The starting design is a 122-residue nanobody that sits along an exposed strand of its target, the large ribosomal subunit protein bL21c from Cyanidium caldarium. All structures and binding effects described here are computed, and none has been measured.

Target sequence: MTNYAIVKASGRQLWFEPGKYYNINYVHANPGDKIIFYKVLLLKNTNSLLIGKPFVEKVEVHATILQHLKDKKITVFKMQAKKGTKKKKGYKTVLTKIKINCIHNHKK

Starting nanobody: AVQLQASGGGFVQPGGSLRLSCAASGFSDDSFGNNWFRQAPGKEREFVSEIREISGLTTYADSVKGRFTISRDNSKNTVYLQMNSLRAEDTATYYCAKEDGEIYVVGSYDYWGQGTQVTVSS

Predicted complex (target, then binder):
Amino acid sequence: MTNYAIVKASGRQLWFEPGKYYNINYVHANPGDKIIFYKVLLLKNTNSLLIGKPFVEKVEVHATILQHLKDKKITVFKMQAKKGTKKKKGYKTVLTKIKINCIHNHKK
Amino acid sequence: AVQLQASGGGFVQPGGSLRLSCAASGFSDDSFGNNWFRQAPGKEREFVSEIREISGLTTYADSVKGRFTISRDNSKNTVYLQMNSLRAEDTATYYCAKEDGEIYVVGSYDYWGQGTQVTVSS
Repeated sequence: MTNYAIVKASGRQLWFEPGKYYNINYVHANPGDKIIFYKVLLLKNTNSLLIGKPFVEKVEVHATILQHLKDKKITVFKMQAKKGTKKKKGYKTVLTKIKINCIHNHKK
Repeated sequence: AVQLQASGGGFVQPGGSLRLSCAASGFSDDSFGNNWFRQAPGKEREFVSEIREISGLTTYADSVKGRFTISRDNSKNTVYLQMNSLRAEDTATYYCAKEDGEIYVVGSYDYWGQGTQVTVSS
């Protein structure tokens, strides 16, 4: 009996379960901020499956930002050249750790 | 060019009604939510109501619950705020605001319309 939602965010499909933690692409927000994923492609409840057309109406996934994470590569390669140039900046290593608080379904 | 146009303000007696409109253009498919705020002279801007575009969820400030209703007309890409049982305390400039993105950060608003004045007085 596992509830989950599949959402579209950052050009990807993300599988979220309530109460679990995920590292996703950077979100421009602060730790403690509340965020909402509103492009819900699919919602699985214990007794039901809702499939969007393309999105499931009246369903949102609520999450809290916990922290922003730099890749552990900094720890291993601290002697690397500290360029930070635009070309090496295609190096998108900043992630955002979130906790899924709940999946709201307002259609009953 | 993203634009929000708020309208419908005016003078009304206490107990009266007004309907505000916020017409939006130039927004992408990733649009999220439309919001009303208000600001009385000398006070901070305060939240009034929100409707979330895709989910259709609505939220109201405690001070306006039961009196104000937010709704959306998809065919006109317009959000309305129906204000009933108006009180002198509702006198303010009303602003609409809209978030545009894949993920909504609660309390973050990327675009703001021009305000429309609502005055409730005898």

Residues are numbered sequentially along each chain, with no antibody scheme. In CDR3, Tyr104 and Val106 pair backbone to backbone with the target's Ile36 and Lys34, while Ile103 and Val105 cover a hydrophobic patch of Ala9, Ala29, Ile35 and Phe37. CDR1 lies against the target's Tyr38 and Lys39, and CDR2 reaches from Tyr38 and Phe55 across to Lys58, Glu60 and His106. Each variant is built on the best design so far, the incumbent, and compared with it.

The swap L57R replaces a CDR2 leucine that rests against the target's Glu60 and His106. With L57R, the nanobody likely ranks below the incumbent as a binder, so leucine stays. The variant cannot be placed reliably on the target, which leaves the cause open, but a nearby glutamate is evidently no guarantee that arginine will help.

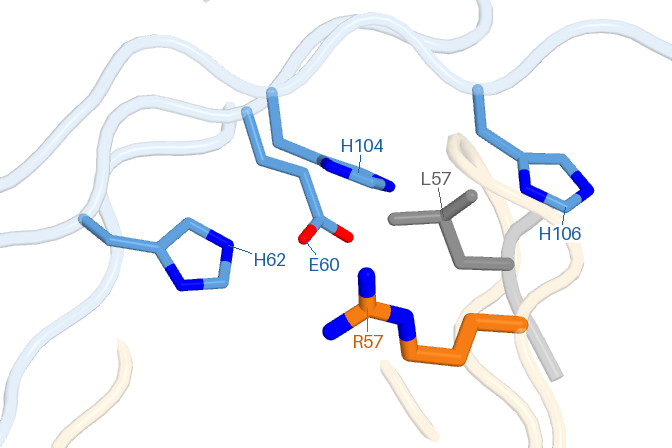
L57R is shown with the old side chain in gray, the new one in orange, and target residues Glu60, His62, His104 and His106 in blue. In every panel, a dashed line is a polar contact in that particular model; the text follows the consensus of the predictions, so the two can differ.

E102M changes a CDR3 glutamate that touches the target's Ala9 and hydrogen-bonds to the backbone of Ser10. Following E102M, the complex is predicted to be less stable, and the swap is dropped. No dependable pose emerges, though the loss of the carboxylate as a hydrogen-bond acceptor is a plausible cause.

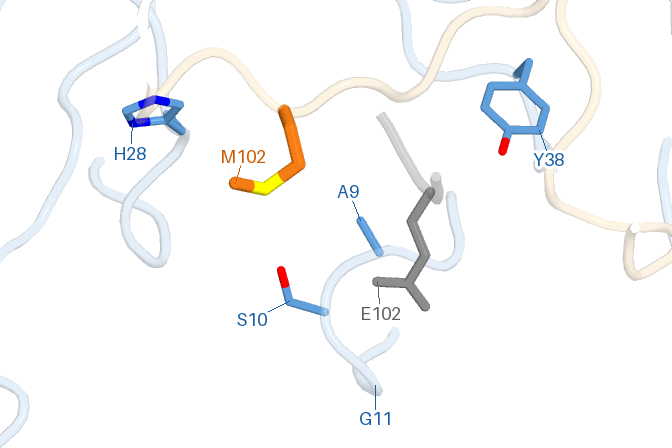
E102M is overlaid on the earlier design's pose, near target residues Ala9, Ser10 and Gly11.

E102D shortens that same glutamate, beside the target's Ala9 and Ser10, by one carbon. In the presence of E102D, modelled binding appears enhanced, and this variant becomes the incumbent. Asp102 keeps the old contacts and adds a salt bridge to the target's Lys39. The shorter side chain probably holds its charge where it can serve both the loop backbone and the lysine.

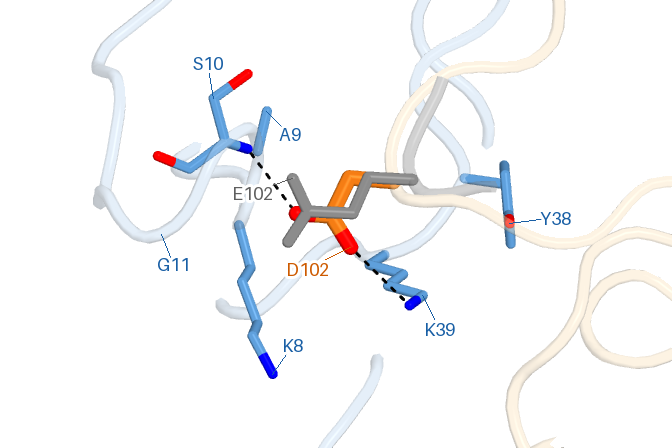
E102D appears with target residues Ala9, Ser10 and Lys39.

F32H alters a CDR1 phenylalanine that lies against the target's Tyr38 and hydrogen-bonds to it through the backbone. Once F32H is in the sequence, affinity is expected to be about unchanged, and Phe32 remains. His32 also leans on Tyr38 and hydrogen-bonds to it, suggesting that either flat ring can do this job.

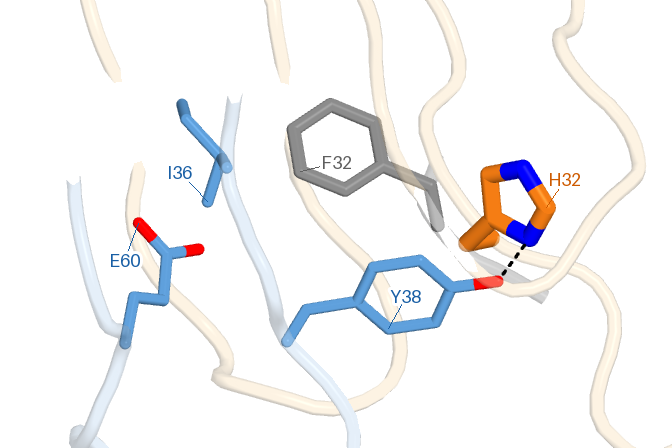
F32H is drawn beside target residues Ile36, Tyr38 and Glu60.

D30Q removes the charge from a CDR1 aspartate that forms a salt bridge with the target's Lys39 and also touches Phe55. D30Q greatly improves predicted binding and is carried forward. Gln30 itself offers only a backbone hydrogen bond to Lys39, but the binder's Asp29 now forms salt bridges with the target's Lys8 and Lys39, and its Ser55 settles against Lys58. The benefit may come from a repositioning of the loop more than from any contact of the glutamine side chain.

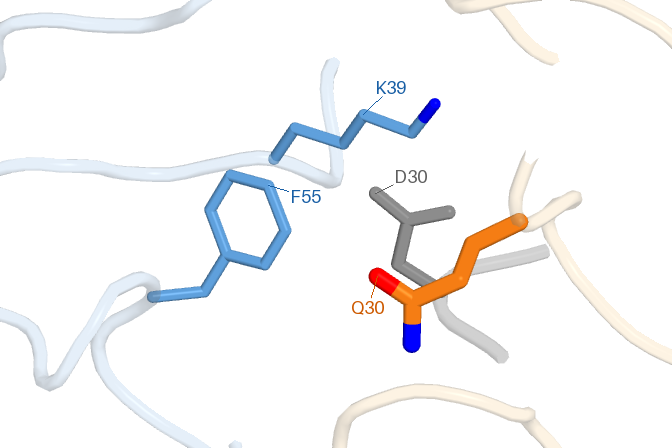
D30Q is shown with target residues Lys39 and Phe55.

S31Y and D102F come together. The binder's Ser31 only grazes the target's Tyr38, whereas Asp102 engages Ala9, Ser10 and Lys39. Predicted affinity for this variant goes down sharply, and neither swap is kept. Its placement on the target is uncertain. Phenylalanine can make neither the hydrogen bond nor the salt bridge of the aspartate, although the bulk of Tyr31 may also contribute.

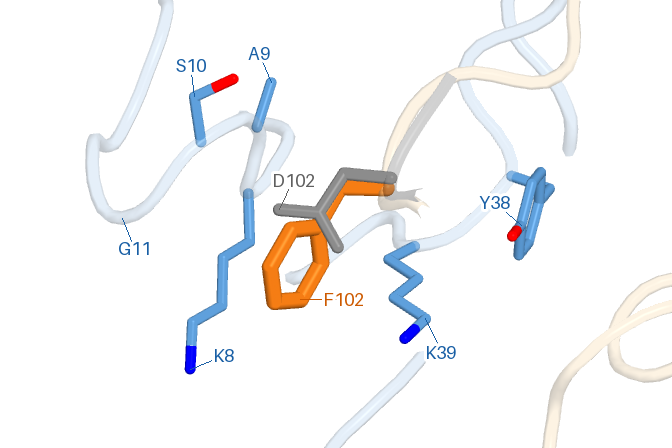
D102F is seen among target residues Ala9, Ser10, Tyr38 and Lys39.

Q30D is paired with I54Y. Gln30 has its backbone bond to the target's Lys39, and Ile54 in CDR2 nestles against Tyr38 and Phe55. With both swaps, the nanobody likely ranks far below the incumbent as a binder. Asp30 finds no lasting contact, while Tyr54 keeps the isoleucine's partners and reaches Lys39. The binder's Leu57 gains contact with Glu60, but Asp29 loses its bridge to Lys8 and Phe32 comes away from Ile36. CDR1 seems to be disturbed, and either swap could be responsible.

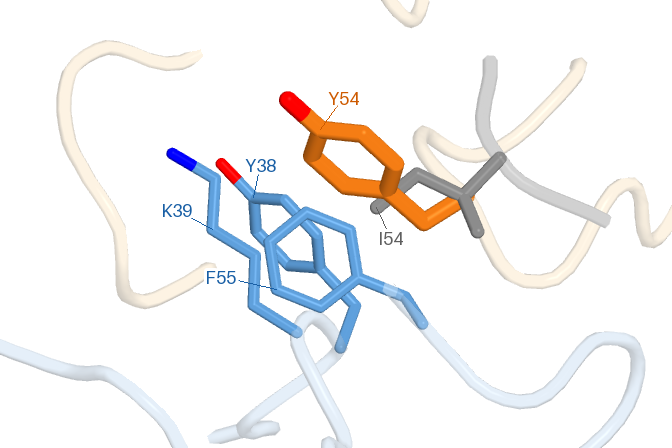
I54Y is drawn with target residues Tyr38, Lys39 and Phe55.

R52N replaces the CDR2 arginine that forms a salt bridge with the target's Glu60. Following R52N, the computed complex is far less stable, so arginine stays. There is no trustworthy pose to inspect, but asparagine is short and neutral and presumably cannot replace the charge pairing.

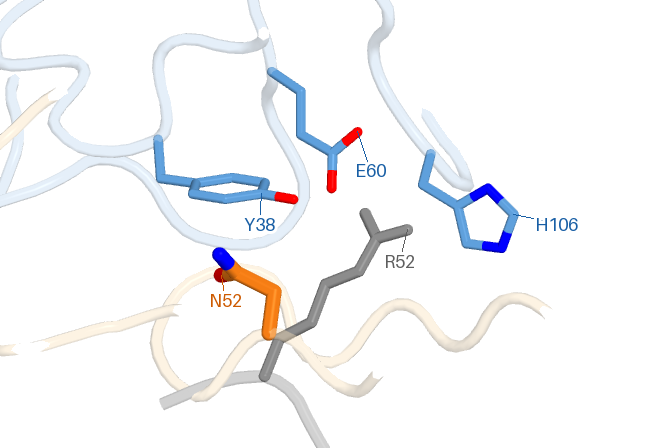
R52N appears beside target residues Tyr38, Glu60 and His106.

L57H and D102M change the leucine resting on the target's His106 and the aspartate that meets Ala9, Ser10 and Lys39. In their presence, predicted binding appears greatly diminished, and the incumbent stands. The new contacts cannot be assigned with confidence. Methionine at 102 has already fared poorly alone, making it a reasonable suspect, but the share due to His57 is unknown.

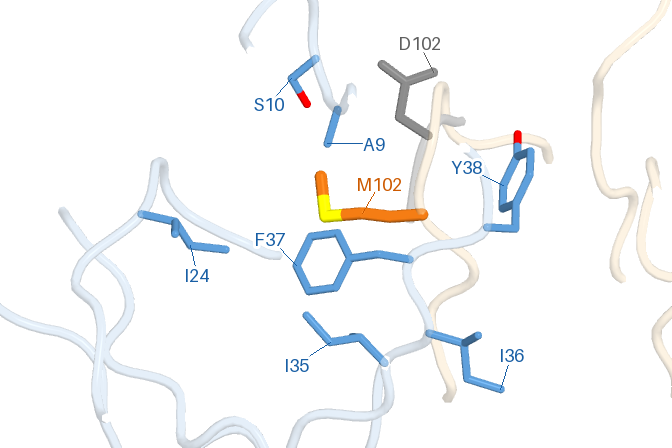
D102M is shown near target residues Ala9, Ser10, Ile35 and Phe37.

R52H and I54E both fall in CDR2, where the arginine pairs with the target's Glu60 and the isoleucine touches Tyr38 and Phe55. Once they are in the sequence, affinity is expected to be much lower, and both are discarded. The model settles on no clear arrangement. Losing a salt bridge and placing a carboxylate against aromatic rings could each be costly.

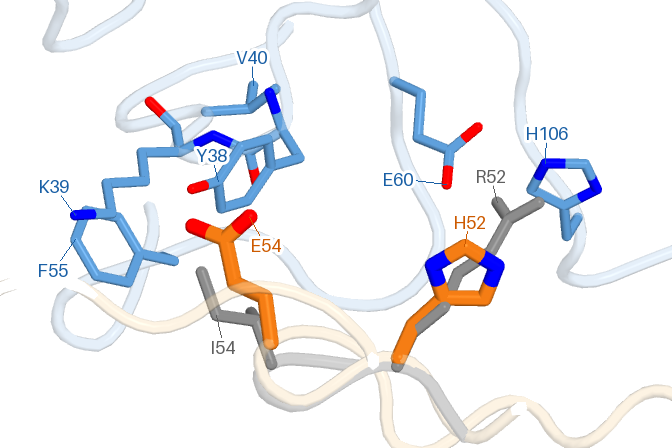
R52H and I54E are overlaid on the earlier design's pose, with target residues Tyr38, Phe55 and Glu60.

Y104M changes the CDR3 tyrosine whose backbone pairs with the target's Ile36 and which also lies across Ile36 and Tyr38. Y104M severely weakens predicted binding and is not kept. The pose is unresolved, but a flexible methionine may be a poor substitute for a broad, rigid ring on this surface.

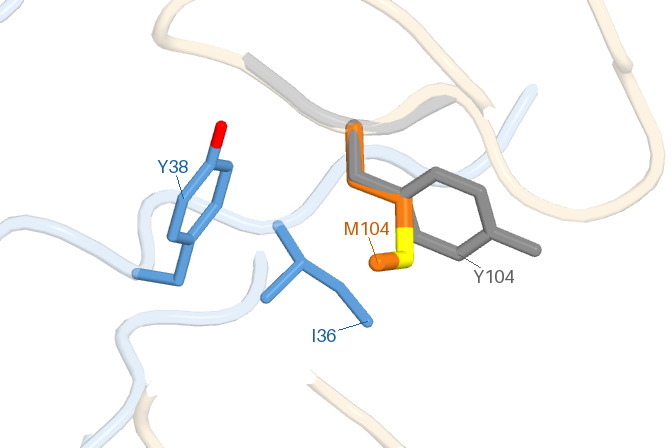
Y104M is drawn with target residues Ile36 and Tyr38.

S55E puts a longer, acidic side chain in place of the CDR2 serine that touches the target's Lys58. Predicted affinity for the S55E variant goes down steeply, so serine remains. Without a reliable structure the reason is conjecture: glutamate may be too large here, or repulsion from the target's Glu57 and Glu60 may outweigh any attraction to the lysine.

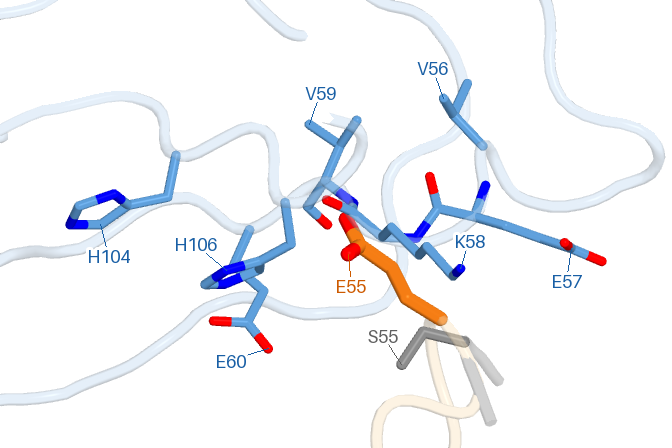
S55E is overlaid on the earlier design's pose, near target residues Glu57, Lys58 and Glu60.

I54W enlarges the isoleucine that sits against the target's Tyr38 and Phe55. With I54W, the nanobody likely ranks far below the incumbent as a binder. Trp54 touches the same residues, so the contacts alone do not explain the drop. The site may simply suit the compact, branched shape of isoleucine better than a large ring.

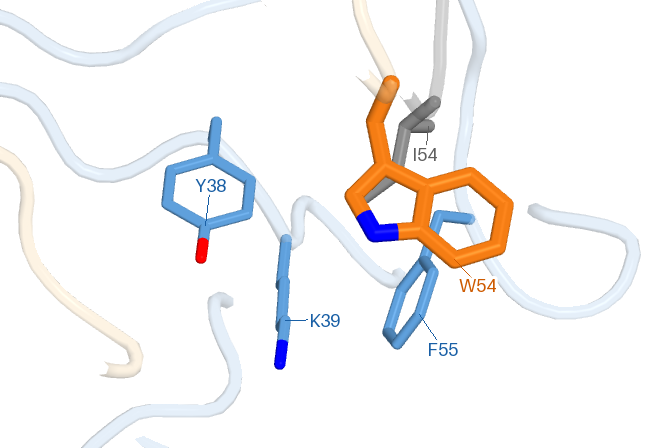
I54W appears with target residues Tyr38, Lys39 and Phe55.

F32L and I54V each trim a hydrophobic side chain. Phe32 meets the target's Ile36 and Tyr38, and Ile54 meets Tyr38 and Phe55. Following these swaps, the complex is predicted to be much less stable, and both are dropped. No convincing pose is found. Together they may leave Tyr38 too thinly covered, though their effects cannot be separated.

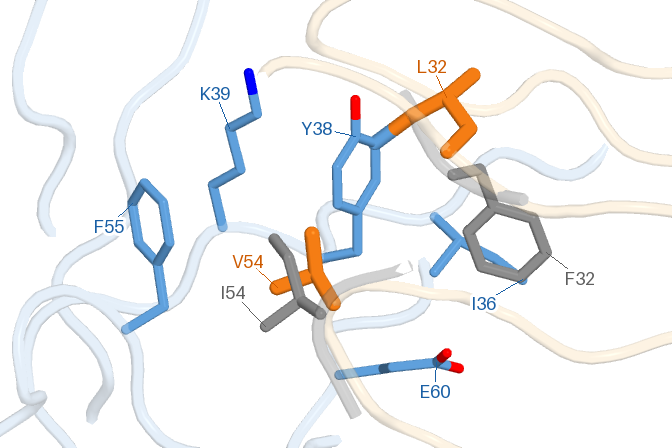
F32L and I54V are shown around target residues Ile36, Tyr38 and Phe55.

E99P and S108K change CDR3 residues that have no persistent contact with the target. In the presence of this pair, modelled binding appears greatly enhanced, and the variant becomes the incumbent. Lys108 hydrogen-bonds to the backbone of the target's His28, while Pro99 stays out of contact. The lysine's reach may extend the interface and the proline may stiffen the loop, but neither can be credited alone.

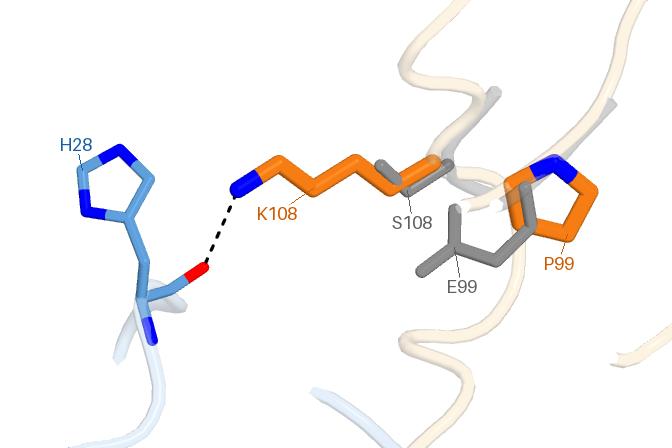
E99P and S108K are drawn with target residue His28.

R52I is combined with I103L. Arg52 now hydrogen-bonds to the target's His106 as well as pairing with Glu60, and Ile103 covers Ala9, Ile35 and Phe37. Once both swaps are in the sequence, affinity is expected to be far lower, and neither is retained. Ile52 touches Tyr38 instead, and Leu103 keeps Phe37 but trades Ala9 and Ile35 for Val27. The binder's Ser55 picks up Glu60, including a hydrogen bond, while its Phe32 loses Ile36. The missing salt bridge and the shifted hydrophobic fit are both plausible causes.

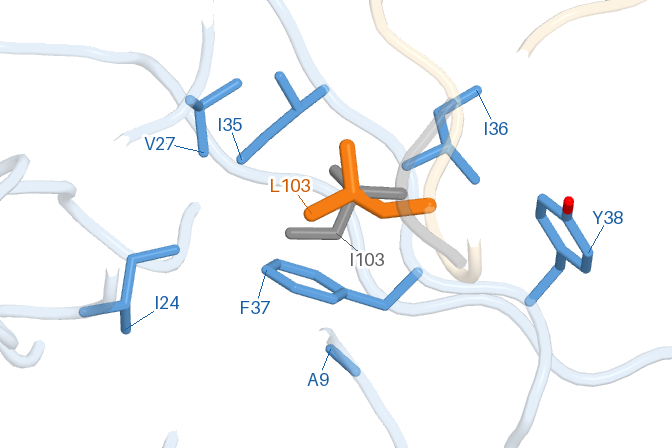
I103L is seen among target residues Ala9, Val27, Ile35 and Phe37.

R52L and Y104V replace the arginine that holds the target's Glu60 and His106 and the tyrosine lying on Ile36 and Tyr38. Predicted affinity for this variant goes down a long way, leaving the incumbent in place. Its binding geometry is uncertain, but the result agrees with the single swaps R52N and Y104M, which also remove the charge and the ring.

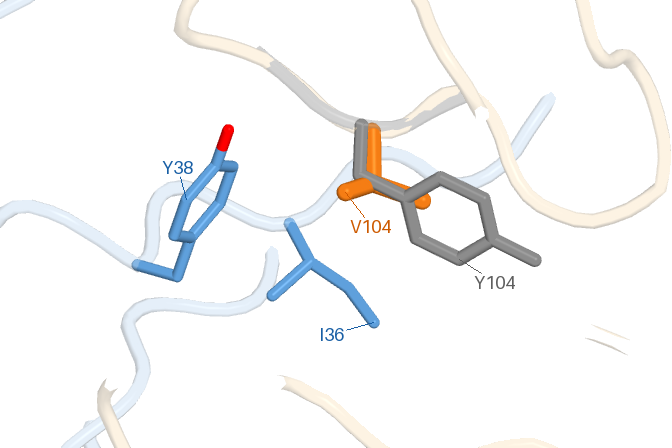
Y104V is shown beside target residues Ile36 and Tyr38.

D29E lengthens a CDR1 aspartate that, in the current incumbent, only brushes the target's Lys39. D29E has essentially no effect on predicted binding, and Asp29 stays. Glu29 does form salt bridges with the target's Lys8 and Lys39. Such pairs may gain little once the cost of shedding water and ordering flexible side chains is paid.

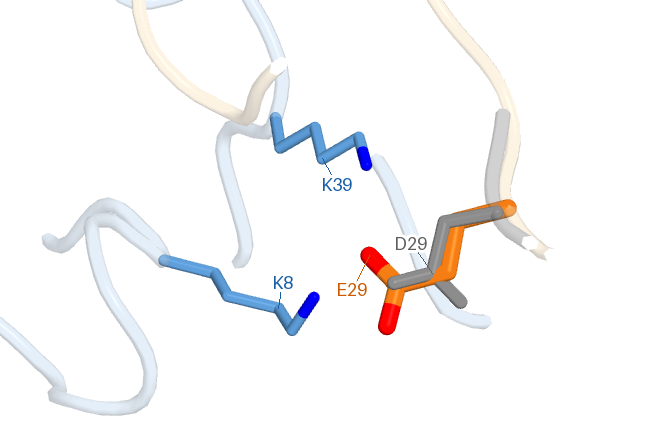
D29E appears with target residues Lys8 and Lys39.

Y104R puts a positive charge in place of the tyrosine on the target's Ile36 and Tyr38. With Y104R, the nanobody likely ranks far below the incumbent as a binder, so tyrosine is kept. Arg104 preserves the backbone pairing and touches the same residues, but CDR1 loosens: Gln30 loses its bond to the target's Lys39, and Phe32 loses both its contact with Ile36 and its backbone bond to Tyr38. The tyrosine ring may help support CDR1, a role that methionine and valine would probably also fill poorly.

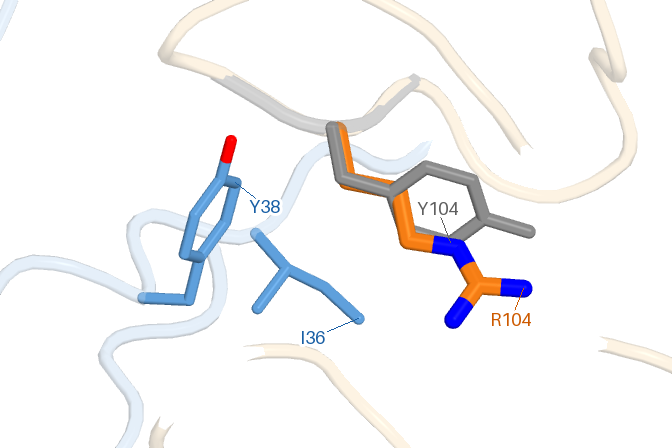
Y104R is drawn with target residues Ile36 and Tyr38.

The best design overall carries D30Q, E99P, E102D and S108K. It is predicted to bind far better than the starting nanobody, and its interface is modelled with confidence.

Final nanobody: AVQLQASGGGFVQPGGSLRLSCAASGFSDQSFGNNWFRQAPGKEREFVSEIREISGLTTYADSVKGRFTISRDNSKNTVYLQMNSLRAEDTATYYCAKPDGDIYVVGKYDYWGQGTQVTVSS

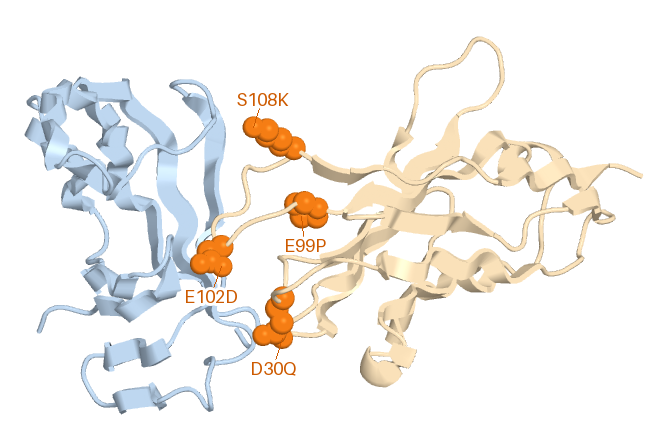
The whole final complex is shown with the target in pale blue, the binder in pale orange, and the side chains that differ from the start as orange spheres.

The predictions favor a binder whose CDR3 pairs with the target's Lys34 to Ile36 strand through the backbones of Tyr104 and Val106, with Ile103 and Val105 covering the hydrophobic patch alongside. Binder position 104 does best with tyrosine, since backbone pairing alone appears insufficient. Position 102 favors a short acid that reaches both the target's Ser10 backbone and Lys39, and position 52 favors arginine opposite Glu60.

Around the target's Tyr38, the preferred side chains are a flat ring at binder position 32, either phenylalanine or histidine, and isoleucine at 54. Glutamine is favored over aspartate at 30, and Pro99 with Lys108 is favored as a pair. Position 29 accepts either acid.

The predictions argue against hydrophobic replacements at 102, removing the charge at 52, large rings at 54, glutamate at 55, arginine at 57 and giving up the ring at 104. They also caution against judging a swap by its own contacts, because an added salt bridge can leave computed affinity unchanged, and a swap that keeps its local contacts can still unsettle a neighboring loop.